Editing a minibinder against a Herbiconiux ricin B lectin domain-containing protein

A lone phenylalanine lies among the strands of the binding site on this target, a ricin B lectin domain-containing protein from Herbiconiux. The rest of the site mixes small and aliphatic side chains with polar ones, including several arginines. The binder is a helical protein of 74 residues that meets it with helix 1, helix 2 and the loop between them.

Target sequence: MSQLTSLDRLPWRHGDRTHYEHGGQRYFLAASNGTTWVLGDGDTGRTLAILRVDENQGTQHWTLRGPAHDLSGESWLLLLAAV

Starting binder: MRRRLRKAARFARVLSMHHEFIEFNSEEDEEFDRLFDKFMDAYDDDEVSEEEFDEAFLEFVEYFEEKMARKLAA

The predicted pose of the binder on its target:
């Protein structure tokens, strides 16, 4: 199982998943489209949050939104690390 | 206060529906994406009315349920 910090890129094809560990917990990211990913619990399959990107004048703005998460920033890796 | 709890509960449902949609549909669906984005815009807009938010929620849910029913029947 790869650590979060070892991820180079997000899955990009609809339905593709990548799995990782962070902070002793297992997760998956499933691609919905080019701007939206589902973050889930790797053990239970429970949906935790939606990761989204919006590009404004060449600058990417990422959000990670879920019942227990409300994060935004310029780096998807940093958002996932804060989970 | 009651609005916040209802809003959060519906948000959680929509996220779970999005995950389920990906699991059972092998291709992107433009209408699904449009309705999800519309819901998220309503969720993020502090000035949207409860009625307007509920309408966006129901529109997404109705499309999702109809699409999934067709998928199961096929």
């Amino acid at each position: 199982m790869s650590q979060l910090t070892s991820l180079d890129r997000l899955p990009w094809r609809h339905g593709d998943r990548t799995h990782y560990e962070h902070g002793g917990q297992r997760y998956f990211l499933a691609a919905s489209n080019g701007t939206t990913w589902v973050l889930g619990d790797g053990d239970t399959g429970r949906t935790l949050a939606i990761l989204r990107v919006d590009e404004n004048q060449g600058t990417q703005h990422w959000t990670l939104r879920g019942p227990a998460h409300d994060l935004s920033g310029e780096s998807w890796l940093l958002l996932l690390a804060a989970v | 206060m009651r609005r916040r709890l209802r809003k959060a509960a519906r948000f959680a449902r929509v996220l779970s529906m999005h995950h389920e949609f990906i699991e059972f549909n092998s291709e992107e669906d433009e209408e699904f994406d449009r309705l999800f984005d519309k819901f998220m815009d309503a969720y993020d807009d502090d000035e949207v009315s409860e009625e307007e938010f509920d309408e966006a929620f129901l529109e997404f849910v109705e499309y999702f349920e109809e699409k999934m029913a067709r998928k199961l029947a096929a």

All structures and binding effects here are computed, not measured, and may be mistaken. Every edit is to the binder, and each variant is built on and compared with the current lead, which at first is the starting design.

1. Does F11→M + R13→L + H19→Q compromise binding relative to the current lead? Prediction: Yes, it does. Binder H19 hydrogen-bonds to target R17 and T47 and rests against F28, V38 and T47. Q19 gives this up for hydrogen bonds to the target backbone at G45 and T47. Binder M11 meets target G66 and P67 where F11 meets R65 and G66, and position 13 makes no lasting contact either way. Lost packing at position 19 is a plausible cost, though no edit is tested alone.

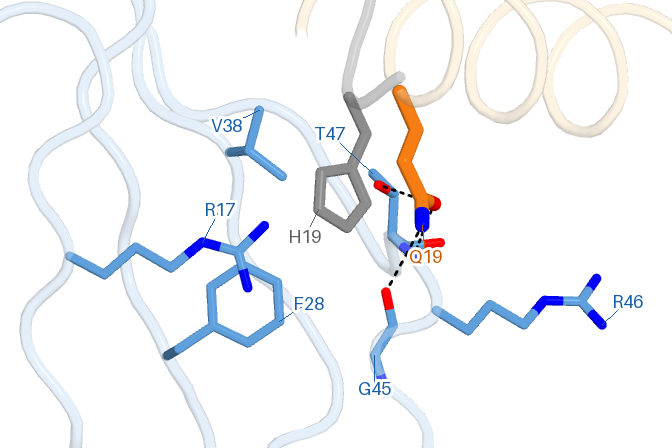
H19→Q near target R17, F28, V38, G45 and T47, with the old side chain gray, the new one orange and target residues blue. Only one of the repeated predictions is pictured each time, with dashes for its possible hydrogen bonds; only those that persist from model to model count as bonds in the text.

2. Is F11→W + I22→K expected to keep, gain or lose binding? Prediction: Likely to lose a great deal. In the current lead, F11 lies against target R65 and G66, and I22 against target S32 and V38. The variant cannot be placed reliably on the target, so its contacts are unknown. Tryptophan may be too bulky, and lysine would bring a charge beside a nonpolar valine.

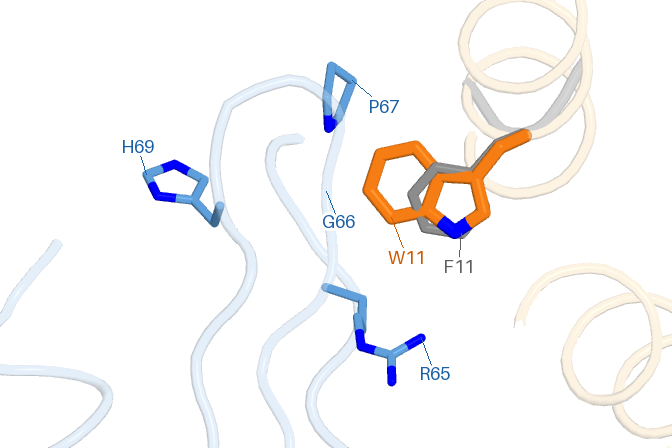
F11→W, overlaid on the earlier design's pose, with target R65, G66, P67 and H69.

3. Is L15→N + S16→Q + N25→Q harmful or helpful? Prediction: Very harmful, apparently. Binder L15 covers target A49 and I50, S16 grazes target T47, and N25 has a backbone hydrogen bond with target H14. No dependable complex emerges after the edits. One likely problem is asparagine at position 15, since an amide that sheds water to face nonpolar side chains gets little in return.

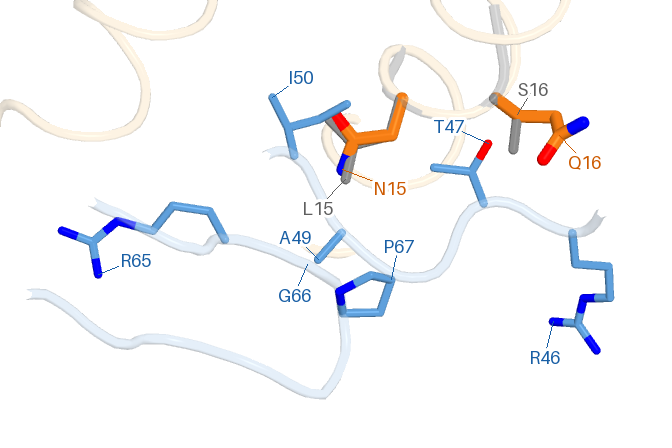
L15→N and S16→Q beside target T47, A49 and I50.

4. Does F11→M + I22→F weaken binding? Prediction: Yes, severely. The original residues contact target R65 and G66, and S32 and V38, respectively, but the variant has no settled binding mode. Variant 1 also carries M11 and still docks, so suspicion falls on binder F22, whose rigid ring may not fit the space that isoleucine occupies.

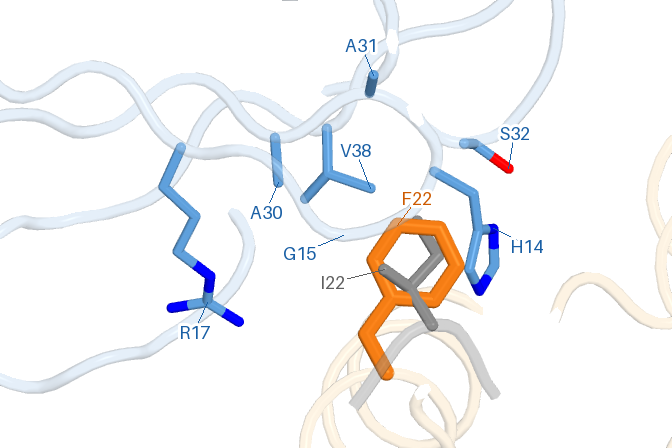
I22→F with target A30, A31, S32 and V38.

5. Should F11→L + I22→S keep, gain or lose binding? Prediction: Likely to lose it, by a wide margin. The same binder positions now receive smaller side chains, and again no trustworthy arrangement appears. Leucine lacks the flat face that F11 lays over target R65 and G66, while serine probably leaves target V38 poorly covered.

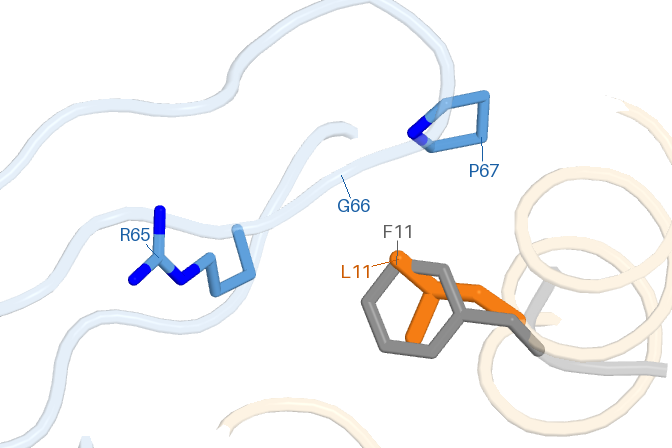
F11→L next to target R65, G66 and P67.

6. Does S16→L + N25→D hurt or help? Prediction: It appears to hurt badly. Binder S16 only brushes target T47, and N25 engages target H14 through a backbone hydrogen bond. These modest contacts do not explain why the variant finds no convincing position. A new charge at position 25 might disturb the binder's loop, but that is conjecture.

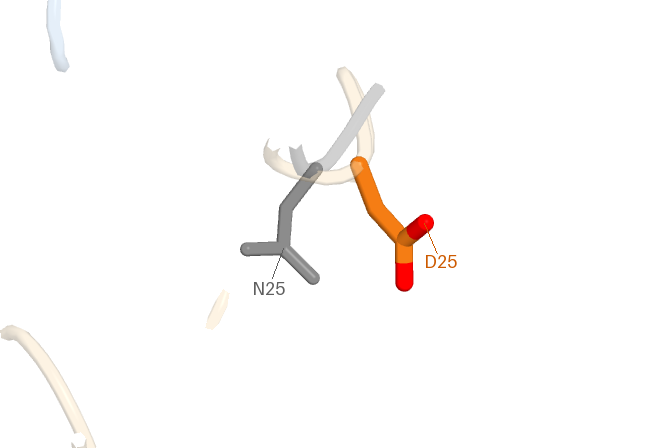
N25→D, overlaid on the earlier design's pose, with no target residue near enough to draw.

7. Does D37→L + D44→N compromise binding? Prediction: Yes, greatly. On binder helix 2, D37 forms a salt bridge with target R52, and D44 with target R65. Neither replacement is charged, and the variant's placement is uncertain. The arginines seem to need acidic partners, although the share of each edit is unknown.

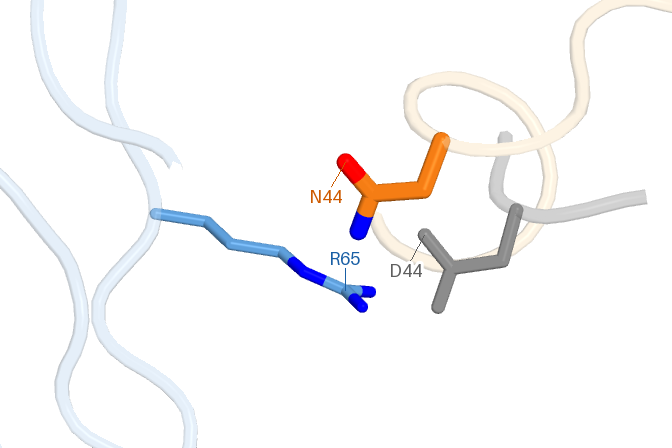
D44→N alongside target R65.

8. Is binding kept, gained or lost with L15→Q + E27→M + E28→K? Prediction: Much of it is likely lost. Before the edits, binder L15 contacts target A49 and I50, E27 skims target H14, and E28 leans on target H14 and N33. No reliable contacts can be read afterward. A polar group at position 15 is again suspect, as is the charge reversal in the loop.

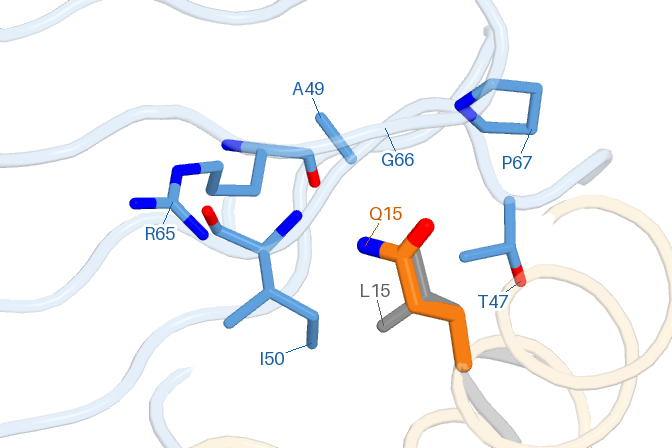
L15→Q, superimposed on the earlier design's pose, with target T47, A49 and I50.

9. Is L15→D + I22→V + D44→L harmful or helpful? Prediction: Strongly harmful, it seems. With no credible complex to inspect, the old contacts are the only guide. Aspartate would put a charge against target A49 and I50, valine would offer less surface to target S32 and V38, and leucine cannot keep the salt bridge to target R65. Any of these could contribute.

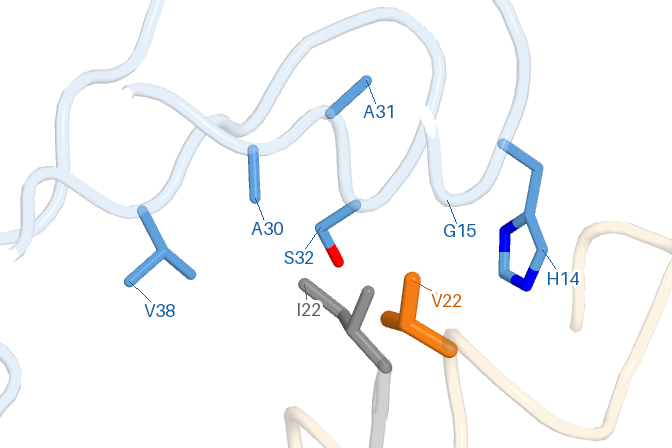
I22→V near target A30, A31, S32 and V38.

10. Does L15→E + I22→Y cost binding relative to the current lead? Prediction: Yes, heavily. Aliphatic side chains that meet target A49, I50, S32 and V38 give way to an acid and a large ring, and the binding mode is left unresolved. The result fits the idea that binder position 15 disfavors polarity and position 22 has limited room.

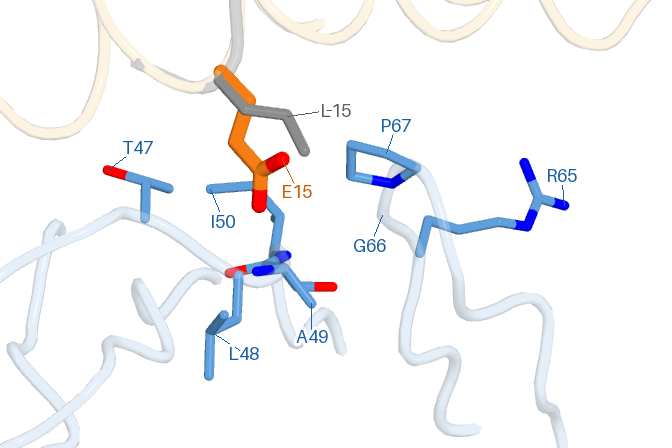
L15→E, laid over the earlier design's pose, with target T47, L48, A49 and I50.

11. Would I22→V + E23→D + F36→I keep, gain or lose binding? Prediction: A large loss is likely. Binder I22 touches target S32 and V38, E23 pairs with target R17, and F36 rests on target I50 and R52. Each replacement is similar in polarity but smaller, and the variant has no clear seat on the target. Several small losses of reach may add up.

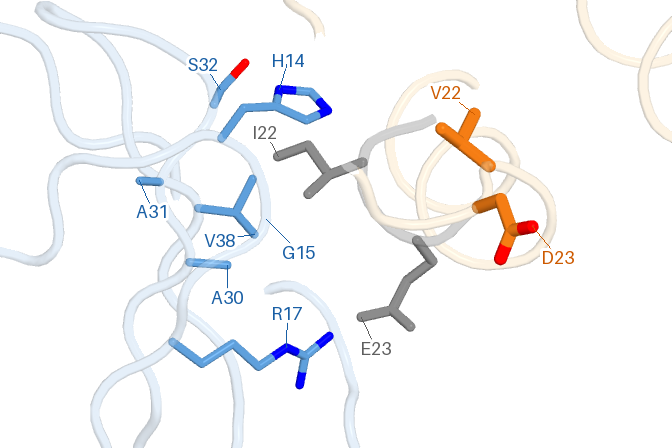
I22→V and E23→D, overlaid on the earlier design's pose, with target R17, S32 and V38.

12. Is A8→Q + H19→L harmful or helpful? Prediction: Helpful, apparently. Binder L19 loses histidine's hydrogen bonds to target R17 and T47 but keeps the packing against F28, V38 and T47, a largely nonpolar patch that probably suits leucine. Binder Q8 reaches target P67, which alanine does not, touching it and hydrogen-bonding to its backbone. Binder S16 also gains a hydrogen bond to target T47. Either edit may be responsible, and both pass into the current lead.

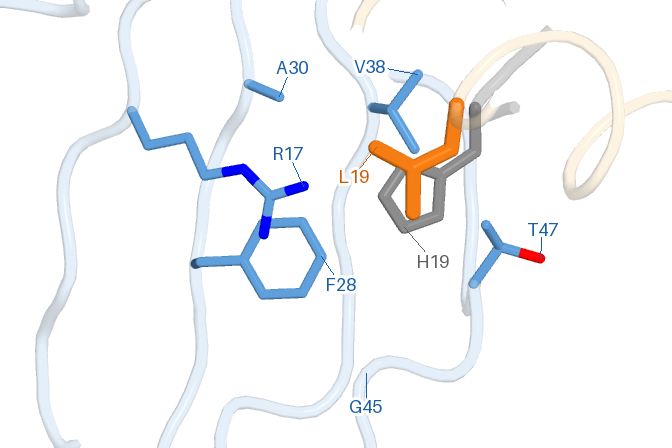
H19→L among target R17, F28, V38 and T47.

13. Does F11→T + E28→N compromise binding? Prediction: Yes, by a lot. In the current lead, F11 spans target I50, R65, G66 and P67, whereas T11 holds no lasting contact. Binder N28 trades packing on target H14 and N33 for a hydrogen bond to H14, and binder D41 gains a salt bridge to target R52. These polar gains seem unable to replace the aromatic ring.

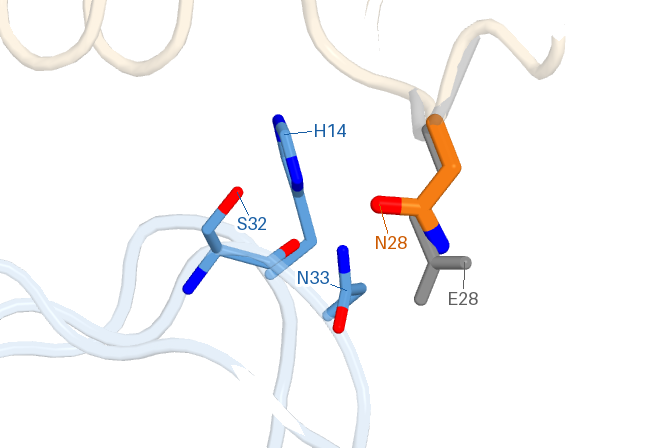
E28→N beside target H14, S32 and N33.

14. Is E30→P + D44→E expected to keep, gain or lose binding? Prediction: Likely to gain. Binder D44 pairs only with target R65, while E44, longer by a methylene, bridges to both R52 and R65. That reach is an attractive explanation. However, P30, which like E30 stays clear of the target, might help by stiffening the beginning of helix 2. Both edits are carried forward.

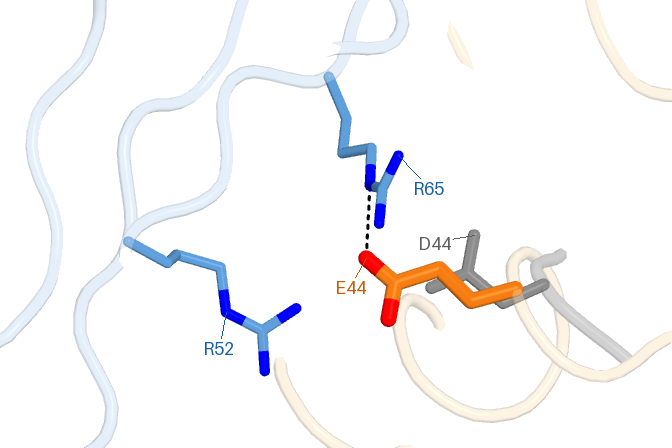
D44→E with target R52 and R65.

15. Does F11→Q + L19→Q + E44→I hurt or help? Prediction: It seems to hurt severely. Amides replace the binder's ring over target R65, G66 and P67 and its leucine against target F28, V38 and T47. Isoleucine removes the charge that pairs with target R52 and R65. No dependable docking results, plausibly because the chemistry is mismatched in each place.

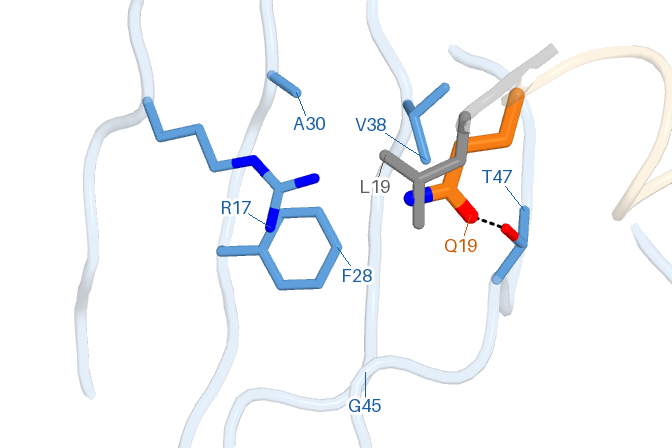
L19→Q near target R17, F28, V38 and T47.

16. Does E28→L + D41→P weaken binding? Prediction: Yes, it does. Binder L28 keeps glutamate's contacts with target H14 and N33, while P41 loses aspartate's faint touch on target R52. Elsewhere on helix 2, D33 loses its hydrogen bond to target N33, and M40 and E44 let go of target R52, although F36 gains contact with it. A proline in mid-helix probably distorts this part of the binder.

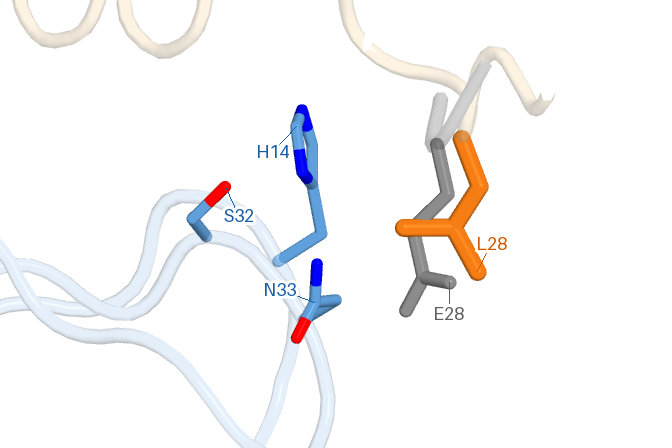
E28→L next to target H14, S32 and N33.

17. Should E28→T + D41→E + L72→A keep, gain or lose binding? Prediction: A gain is likely. Binder T28 sits against target H14 and N33 as E28 does. E41 drops the marginal contact with target R52, and position 72 stays off the interface. Binder F21 newly meets target H14, which may help, but the contacts do not show which edit matters. All three join the current lead.

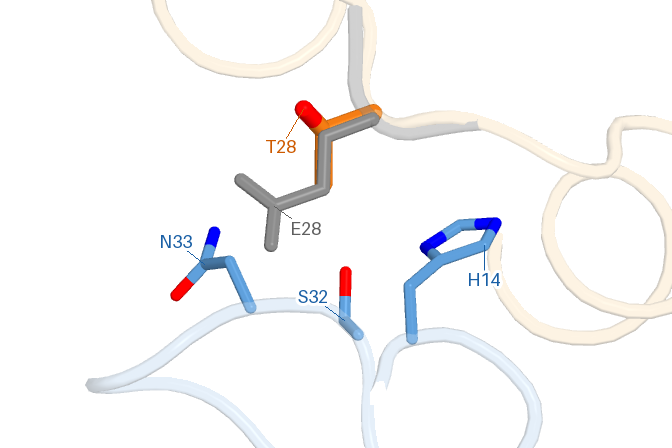
E28→T alongside target H14, S32 and N33.

18. Is E23→W + D33→Y + F36→L harmful or helpful? Prediction: Harmful, apparently. Binder W23 lies against target R17 but cannot keep the salt bridge. Y33 swaps a hydrogen bond to target N33 for packing there and hydrogen bonds to target S32. L36 scarcely reaches target I50, which F36 covers. The lost charge pair and thinner packing on I50 seem to outweigh the new contacts.

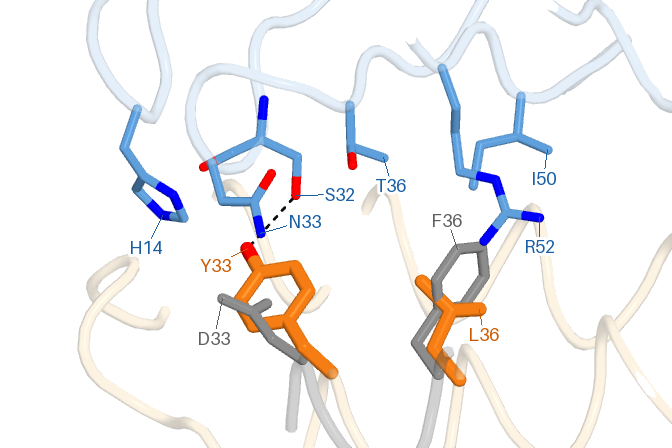
D33→Y and F36→L with target S32, N33, I50 and R52.

19. Does S16→Q + K67→R compromise binding? Prediction: No, it roughly matches the current lead, which stays unchanged. Binder Q16, like serine, hydrogen-bonds to target T47, now at its backbone. Position 67 remains out of contact, and binder F21 slips off target H14. Tolerance of Q16 here suggests that the loss in variant 3 owes more to its other edits.

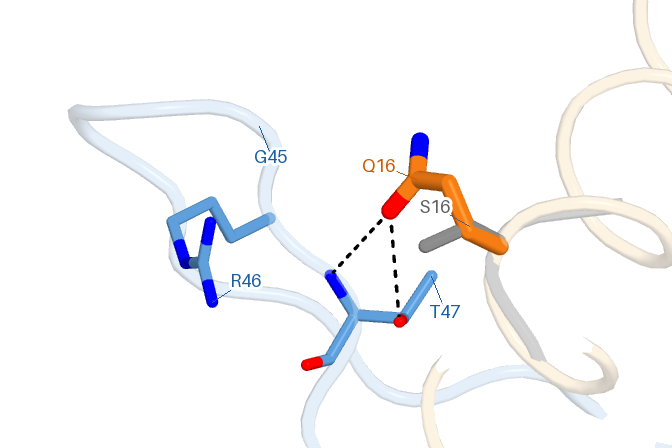
S16→Q beside target G45, R46 and T47.

The best design overall is variant 17, which carries A8→Q + H19→L + E28→T + E30→P + D41→E + D44→E + L72→A. It is predicted to be far better than the starting design, and its interface is modelled with confidence.

Final binder: MRRRLRKQARFARVLSMHLEFIEFNSETDPEFDRLFDKFMEAYEDDEVSEEEFDEAFLEFVEYFEEKMARKAAA

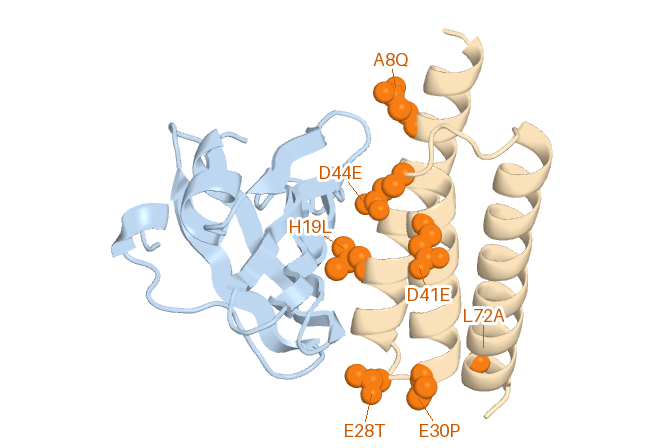
The whole final complex, with the target pale blue, the binder pale orange and side chains that differ from the start as orange spheres.

What does this target want from a binder? The predictions favor a nonpolar stripe along binder helix 1: phenylalanine at 11 over target R65, G66 and P67, leucine at 15 on target T47, A49 and I50, leucine at 19 against target F28 and V38, and isoleucine at 22 beside target S32. Polar contacts flank the stripe, with binder Q8, S16 and H18 hydrogen-bonding to target P67, T47 and S32, respectively.

They also favor acids facing the target's arginines, namely binder E23 for R17, D37 for R52, and the longer glutamate at 44 for both R52 and R65. Binder F36 and M40 cover target I50, while F21, N25, T28 and D33 engage the region around target H14 and N33.

The changes to avoid appear to be polar residues at binder position 15, glutamine at 19, the replacements tried for F11 and I22, smaller side chains at 36, removal of the paired acids, and proline in the middle of helix 2. Because every variant combines edits, each of these preferences is an inference from the pattern of predictions.